# Side-chain preferences of a minibinder against an Acidianus oxidoreductase

The binder covered a surface of the Acidianus NAD(P)/FAD-dependent oxidoreductase made up of an exposed β-strand and the helices and loops around it, where hydrophobic side chains lay among charged ones.

Target sequence: MNIILGGGISGLLLASLNKEESLILELQHEVGGLFATEEISGTNISIIPPIVSNPNFMEGLKYHEYNPRIISEKSKYLEDKICKECETFPLWLDFTGKKFWIDNFSEIISNLSKGVKIINEYPIIIKDKKIITNKGRSVIFDKIYNTISRKELFKLVGYSDPNLKSVSAFITILITKGEKEWDVYINGDTGIVFSHIIRKNIESDIFVNYIYSFFTSRLPDIKKVFSDLKRTHIFSRDEILAYRSHVIKDAILYGTPSIELDFIKNCGRLGLWKNISLEEAVDLVRKC

Starting binder, 63 residues: FVPRSDLTDAEFERVEDEFDAAFEGYLDYLDDNNIGYSSFRIEVLVKREGDELTIYIYLYSYL

Here is the predicted structure of the unmutated complex.
């Protein structure tokens, strides 16, 4: 039995390649990880902007060109605001060049999950070719394929790799009404908690807005996000219809892994600890 | 469910306060129990029934 940690796109793709011998462990019954969707105000909304540079990395993708109008303020301070120690700026925050909005990730996730075995449990002990889960289940494995945070998994088995570094993202999703003269707003001012707002029309005059606030240790308060939106005059109260939030722990990765374990195959962005695009992660997962 | 535009500033401040308290408490719970995660999601729903607001906060952790 091959155990796959994580039910994101990387985990689903791995399991789809060998459904009979694979078992996914994931906390929630909803799958797809960061590319999952949720229903907001009757519309199915991706929890992050589903933007890629190459829309042909998977069969059956449906997409359209995303050509955002960009407004930037104090952009020369942006990189230091987000991550002073990062070697590279993440490609998924670079809106230069041709971009594509993927329209059908929910369909792709559904197709990848067909016939895949999933349990909604997480490992608490890994010893002697067994995983003990949080619900007391004992699972015998031949190999563990890891797609979750390498840092968290290795800590679980008693290892701390000091070279694994990251910045986390607090994302506030707003559903708003009304057109703007911009599609991407960037703010490098350290006094403003968010750095990016990525905006897309979903129907009629209704828009989804993804507001990114990066952090390393102290989580930003939602109060500060809304206060800063007011101070910058980006949205009035009457424009806001709904909101959701989530956190991406380890959103921007840096440092190089120094510890390997023979019984764990690390796969994908989080497993390999590589600050790579979705397209690249999919390619690497196929070789995992 | 009630949009932000239908809330007074005082009502929305209450929603913000409850969000921040629930969020911090959930992070403390995860840390106290050594529960690893790659992401988690917070959903806030506000319902008005007469003079009463009910604030629902749902927290989901993902590996």
């Amino acid at each position: 039995m091959n155990i796959i940690l994580g039910g994101g796109i990387s985990g689903l793709l791995l399991a789809s390649l060998n459904k009979e011998e694979s078992l996914i462990l994931e906390l929630q019954h909803e799958v797809g990880g960061l590319f999952a969707t949720e229903e907001i105000s009757g519309t199915n909304i991706s929890i992050i902007p589903p933007i890629v540079s190459n829309p042909n990395f998977m069969e059956g993708l449906k997409y359209h060109e995303y050509n955002p109008r960009i407004i930037s303020e104090k952009s020369k301070y942006l990189e230091d605001k987000i991550c002073k120690e990062c070697e590279t700026f993440p490609l998924w925050l670079d809106f230069t060049g041709k971009k594509f909005w993927i329209d059908n990730f929910s369909e792709i996730i559904s197709n990848l999950s067909k016939g895949v075995k999933i349990i909604n449990e997480y490992p608490i002990i890994i010893k002697d070719k067994k995983i003990i889960t949080n619900k007391g289940r004992s699972v015998i494995f031949d190999k563990i394929y890891n797609t979750i945070s390498r840092k968290e998994l290795f800590k679980l088995v008693g290892y701390s790799d000091p070279n694994l570094k990251s910045v986390s993202a607090f994302i506030t999703i707003l559903i708003t009404k009304g057109e703007k003269e911009w599609d991407v707003y960037i703010n490098g001012d350290t006094g403003i908690v968010f750095s990016h707002i990525i905006r897309k029309n979903i129907e009629s005059d209704i828009f989804v807005n993804y507001i990114y606030s990066f952090f390393t240790s102290r989580l930003p308060d939602i109060k500060k996000v809304f206060s800063d939106l007011k101070r910058t005059h980006i949205f009035s109260r009457d424009e806001i219809l709904a909101y959701r939030s989530h956190v991406i722990k380890d959103a921007i990765l840096y440092g190089t892994p120094s510890i390997e374990l023979d019984f764990i195959k690390n796969c994908g962005r989080l497993g390999l600890w590589k600050n790579i695009s979705l397209e690249e992660a999919v390619d690497l997962v196929r070789k995992c | 469910f009630v949009p932000r535009s239908d809330l007074t500033d005082a009502e929305f401040e209450r929603v913000e306060d409850e969000f921040d308290a629930a969020f911090e408490g959930y992070l403390d719970y995860l840390d106290d129990n050594n529960i690893g995660y790659s992401s988690f999601r917070i959903e806030v729903l506000v319902k008005r029934e007469g003079d009463e607001l009910t604030i629902y906060i749902y927290l989901y952790s993902y590996l």

The binder's first strand paired with the target backbone from S245 to K249, and its helix lay across target L219, I222, K223 and F226. Its N-terminal loop ran beside target R237 to L241, while its C-terminus reached target E26, Q28 and Y122.

All structures and binding outcomes described here were predicted by computer, and none was measured. Each variant was made from, and compared with, the best design up to that point, called the parent.

## The helix and its flanking contacts

E13R, in the binder's helix, was expected to leave binding about the same. The glutamate had formed a salt bridge with target K223, whereas arginine only grazed that lysine. Since even a charge reversal was tolerated, this ion pair probably contributed little. The parent was kept.

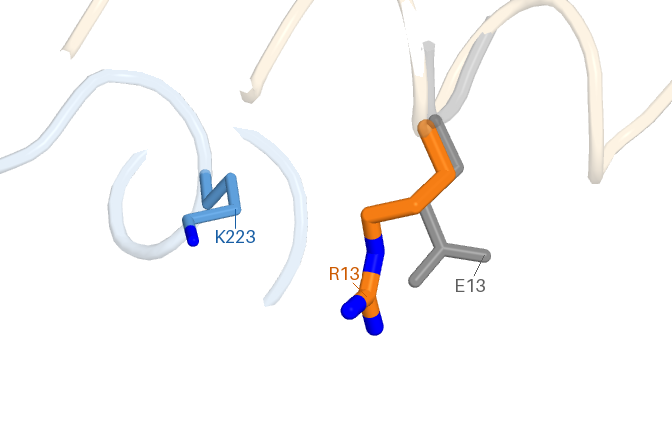
E13R beside target K223, with the old side chain in gray, the new one in orange and the target in blue. The close-ups each come from a single predicted structure, whose polar contacts are dashed; the text goes by what most predictions agree on, which may be fewer bonds.

Further along the helix, D20Q made no appreciable difference to predicted binding and was set aside. Glutamine removed a negative charge near target D221, kept the hydrogen bond to the backbone of target I222 and added one to that of P220. The contacts did not explain why these apparently favorable changes brought no gain.

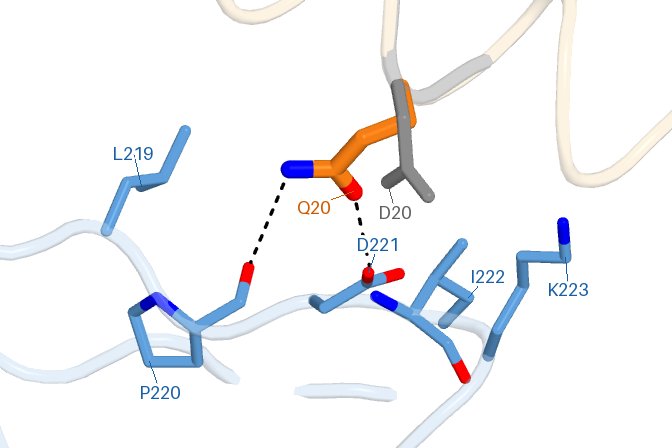
D20Q with target P220, D221 and I222.

L63K, at the binder's C-terminus, was expected to hurt binding severely and was rejected. Leucine had rested against target E26, L27, Y122 and I148, with its backbone hydrogen-bonded to E26. The variant could not be placed reliably on the target, possibly because a charged amine is costly to bring into a largely nonpolar site.

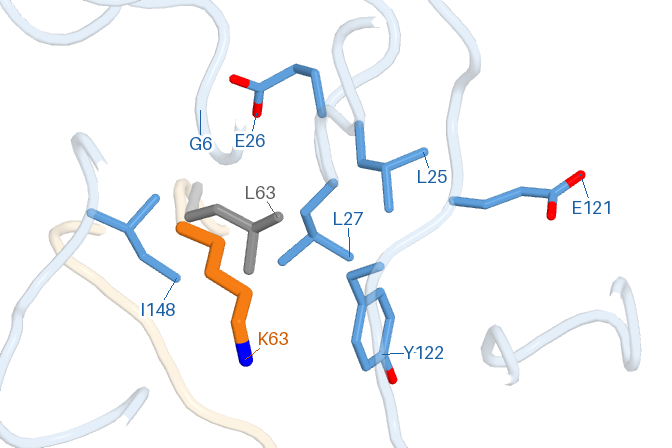
L63K with target E26, L27, Y122 and I148.

The helix mutations F12E and F19H were together expected neither to help nor to hurt, so the parent stood. Binder position 12 exchanged aromatic packing on target F226 and Y243 for a salt bridge with R237. The histidine lost target F170 but stayed against I222 and hydrogen-bonded to S245. New polar contacts may have offset the lost packing, although the N-terminal loop also shifted its contacts.

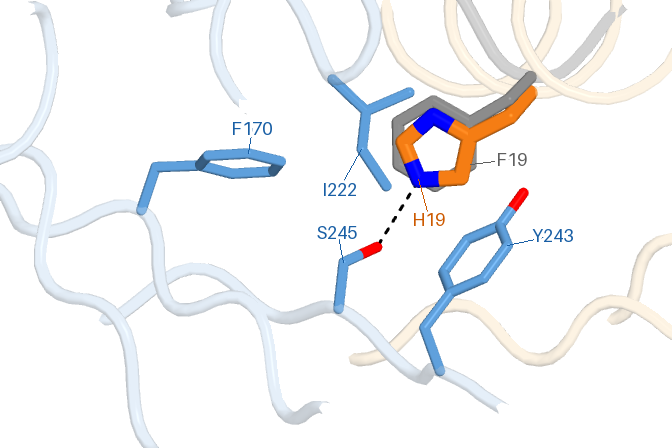
F19H among target F170, I222, Y243 and S245.

Pairing F12M in the helix with S39I in the first strand left predicted binding level, and neither was retained. Methionine lay against target R237 instead of F226 and Y243. Isoleucine packed against target G33 and L34, where serine had made only glancing contacts. Neither variant at binder position 12 suggested that its aromatic ring was essential.

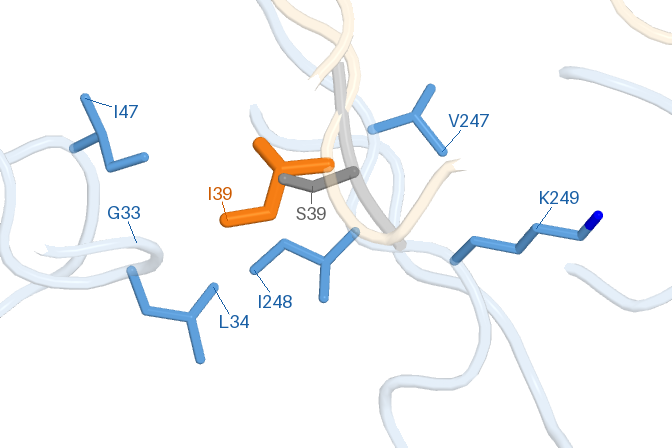
S39I near target G33, L34 and I248.

## The two ends of the chain

At the C-terminus, L63R was expected to hurt and was discarded. As with lysine, no dependable bound arrangement emerged, so the new contacts were unknown. The penalty was smaller, but it again suggested that the patch around target L27 and Y122 suited leucine better than a long cationic side chain.

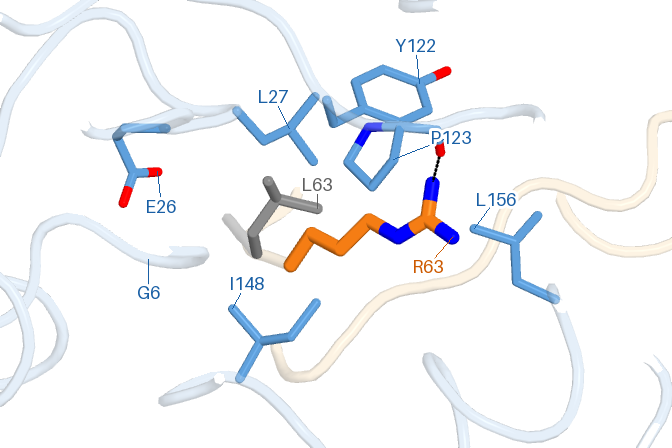
L63R with target E26, L27, Y122 and I148.

In the N-terminal loop, R4M was expected to help, and this variant became the parent. Arginine had touched target R237 and I240, bringing two positive charges close together. Methionine lay along target I240, L241, A242 and Y243 and made a main-chain hydrogen bond with L241. Relief of repulsion and broader nonpolar packing were both plausible reasons for the gain.

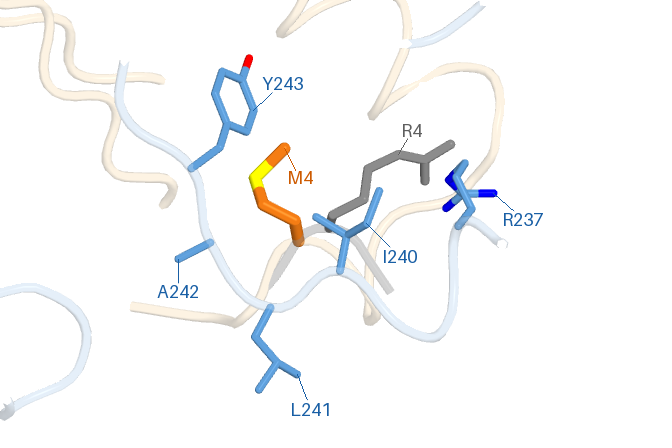
R4M with target R237 and I240 to Y243.

S61A, in the binder's second strand, was also expected to help and was carried forward. Both residues hydrogen-bonded to target Q28 through their backbone, so that contact did not need the serine hydroxyl. Elsewhere, binder R41 gained a hydrogen bond to target G33, and binder T8 lost one to target R237. These small shifts offered no clear explanation.

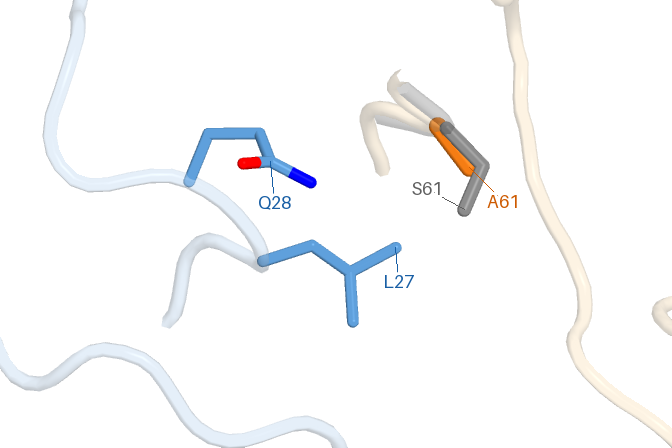
S61A beside target L27 and Q28.

## The paired strand and its surroundings

The next variant combined M4E in the loop, D17F in the helix and I42S in the first strand; it was expected to hurt and was dropped. Glutamate kept the main-chain bond to target L241 but no longer packed against I240 or L241. Phenylalanine gave up the salt bridge with target K223 and found no stable partner, while serine preserved strand pairing and added a hydrogen bond to target S245. Lost packing and lost ion pairing may both have mattered, but the three effects could not be separated.

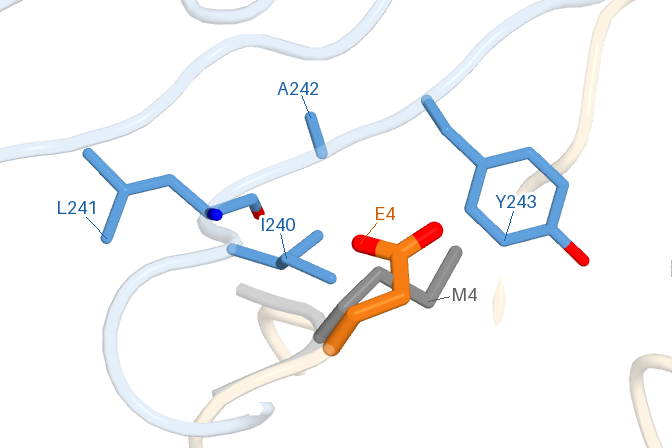
M4E with target I240, L241, A242 and Y243.

I42A alone was predicted to be neutral, leaving the parent in place. Alanine made the same main-chain hydrogen bond with target S245 as isoleucine, suggesting that this strand position worked mainly through its backbone.

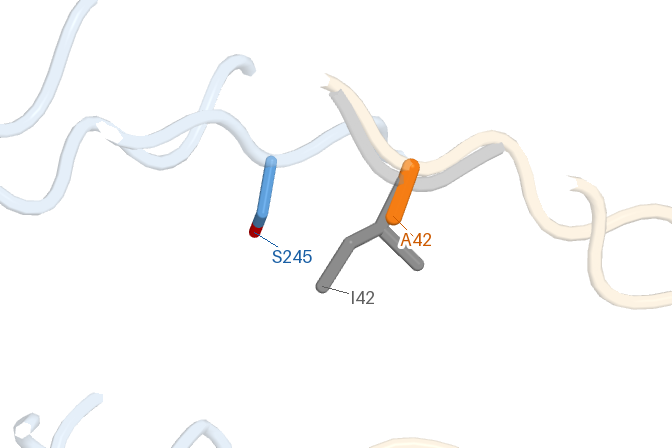
I42A opposite target S245.

Together, F23V in the helix and E43I in the first strand were expected to help greatly, and both entered the parent. Valine kept contact with target L219 but no longer reached F170 or V247. Isoleucine still lay against target R244, without the former salt bridge. A loss of contacts did not readily explain so large a gain. The preference of β-branched isoleucine for strands, or an easier fit of the helix with a smaller side chain, may have contributed, but neither mutation was tested alone.

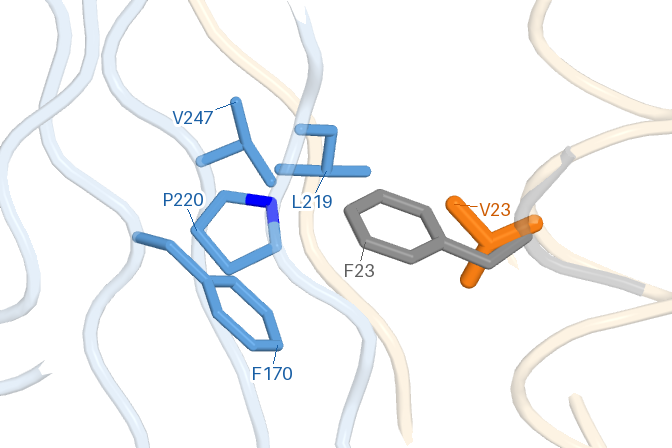
F23V with target F170, L219 and V247.

## The helix, terminal loops and strand edge

Introducing D20W into the helix had little effect on expected binding, and it was not adopted. Tryptophan lay against target L219 and D221 but lacked the aspartate's hydrogen bond to the I222 backbone. Binder V23 also lost its contact with target L219, so the ring seemed to replace existing interactions rather than add to them.

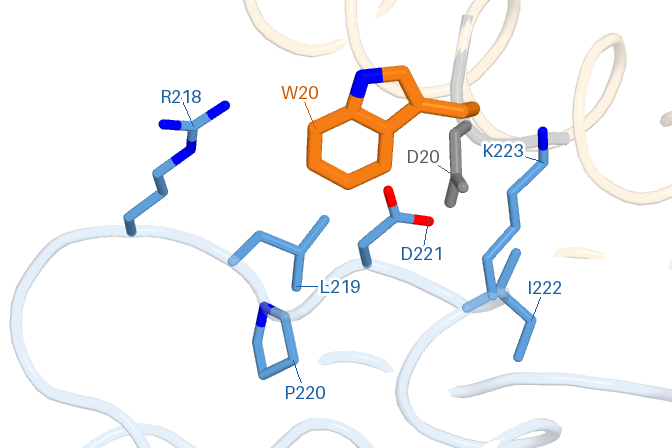
D20W beside target L219, D221 and I222.

L7P, in the N-terminal loop, was expected to hurt, and leucine was retained. Its backbone had hydrogen-bonded to target R237, which proline scarcely reached. Binder P3 and M4 also lost packing against target L241, and M4 against target I240, although binder F1 gained a contact with target I40. Proline's restricted backbone probably disturbed the way the loop lay on the target.

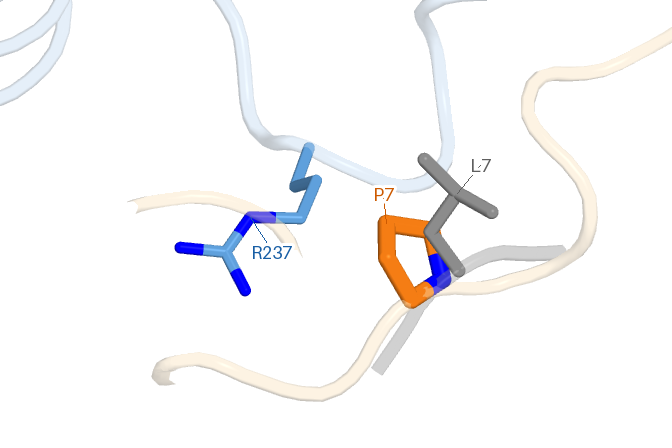
L7P next to target R237.

A variant carrying D20E in the helix, F40R in the first strand and L63F at the C-terminus was expected to hurt badly and went no further. It had no trustworthy bound structure. In the parent, binder F40 had packed against target V247, and binder L63 against target E26, L27 and Y122. Charge at the first site or a rigid ring at the second could have been disruptive, and a contribution from D20E could not be excluded.

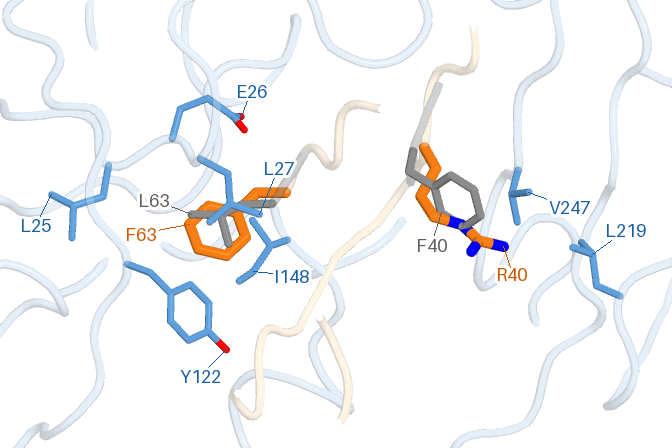
L63F and F40R with target E26, L27, Y122, L219 and V247.

The helix mutations D20Q and L27R, combined with I42A in the strand, were expected to help and gave the next parent. Glutamine again removed the like charge near target D221 and bonded to the P220 and I222 backbones. Leucine had only brushed target L219, whereas arginine reached the backbone of S217. Alanine maintained strand pairing, and binder D31 gained a salt bridge with target K249. D20Q and I42A had each been neutral in earlier parents, so the gain could have come from L27R or from the combination in this new background.

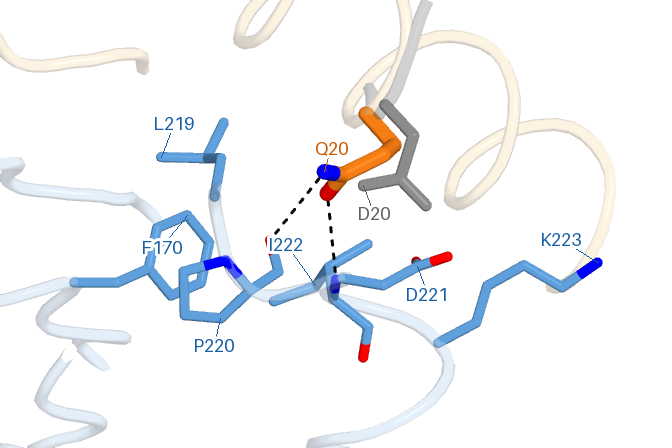
D20Q with target L219, P220, D221 and I222.

S39L and R41L in the first strand, made along with L63K, were expected to hurt and were not kept. Binder L39 packed against target L34, I47 and I248 but lacked serine's hydrogen bond to H246. Binder L41 still touched target I47 and H246 but could not replace arginine's salt bridge with E30. The lysine this time lay against target L27 and Y122, without the backbone bond to E26. The result agreed with the earlier penalties at binder position 63, though the strand's lost polar contacts may have shared the cost.

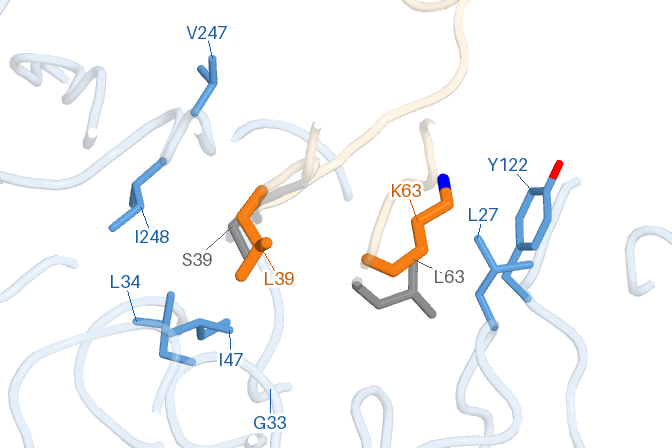
L63K and S39L with target L27, L34, I47, Y122 and I248.

## The whole interface

The best design carried R4M, D20Q, F23V, L27R, I42A, E43I and S61A, and was predicted to bind far better than the start, with a confidently modelled interface.

Final sequence: FVPMSDLTDAEFERVEDEFQAAVEGYRDYLDDNNIGYSSFRAIVLVKREGDELTIYIYLYAYL

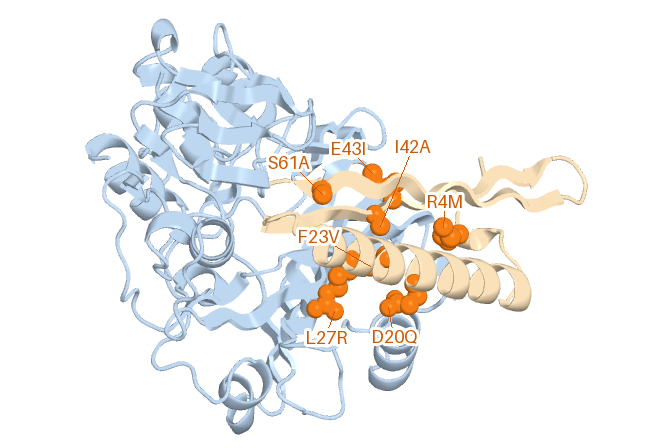
The final complex, with the target in pale blue, the binder in pale orange and side chains that differ from the start as orange spheres.

The predictions favored a binder whose positions 38, 40 and 42 paired through the backbone with target K249, V247 and S245, held by a nonpolar side chain near each end of the chain. Methionine at binder position 4 suited target I240 to Y243, and leucine at binder position 63 suited target L27 and Y122. In the binder's strands, alanine sufficed at 42 and was preferred to serine at 61. Support for keeping binder S39, F40 and R41 came only from combined mutations.

Valine at helix position 23 was favored jointly with isoleucine at strand position 43. Glutamine at 20 and arginine at 27, both hydrogen-bonding to the target backbone, were likewise favored as part of a set, while binder positions 12, 13 and 20 tolerated varied chemistry. The predictions argued against lysine or arginine at binder position 63, proline at 7, and arginine, or possibly any charge, at 4.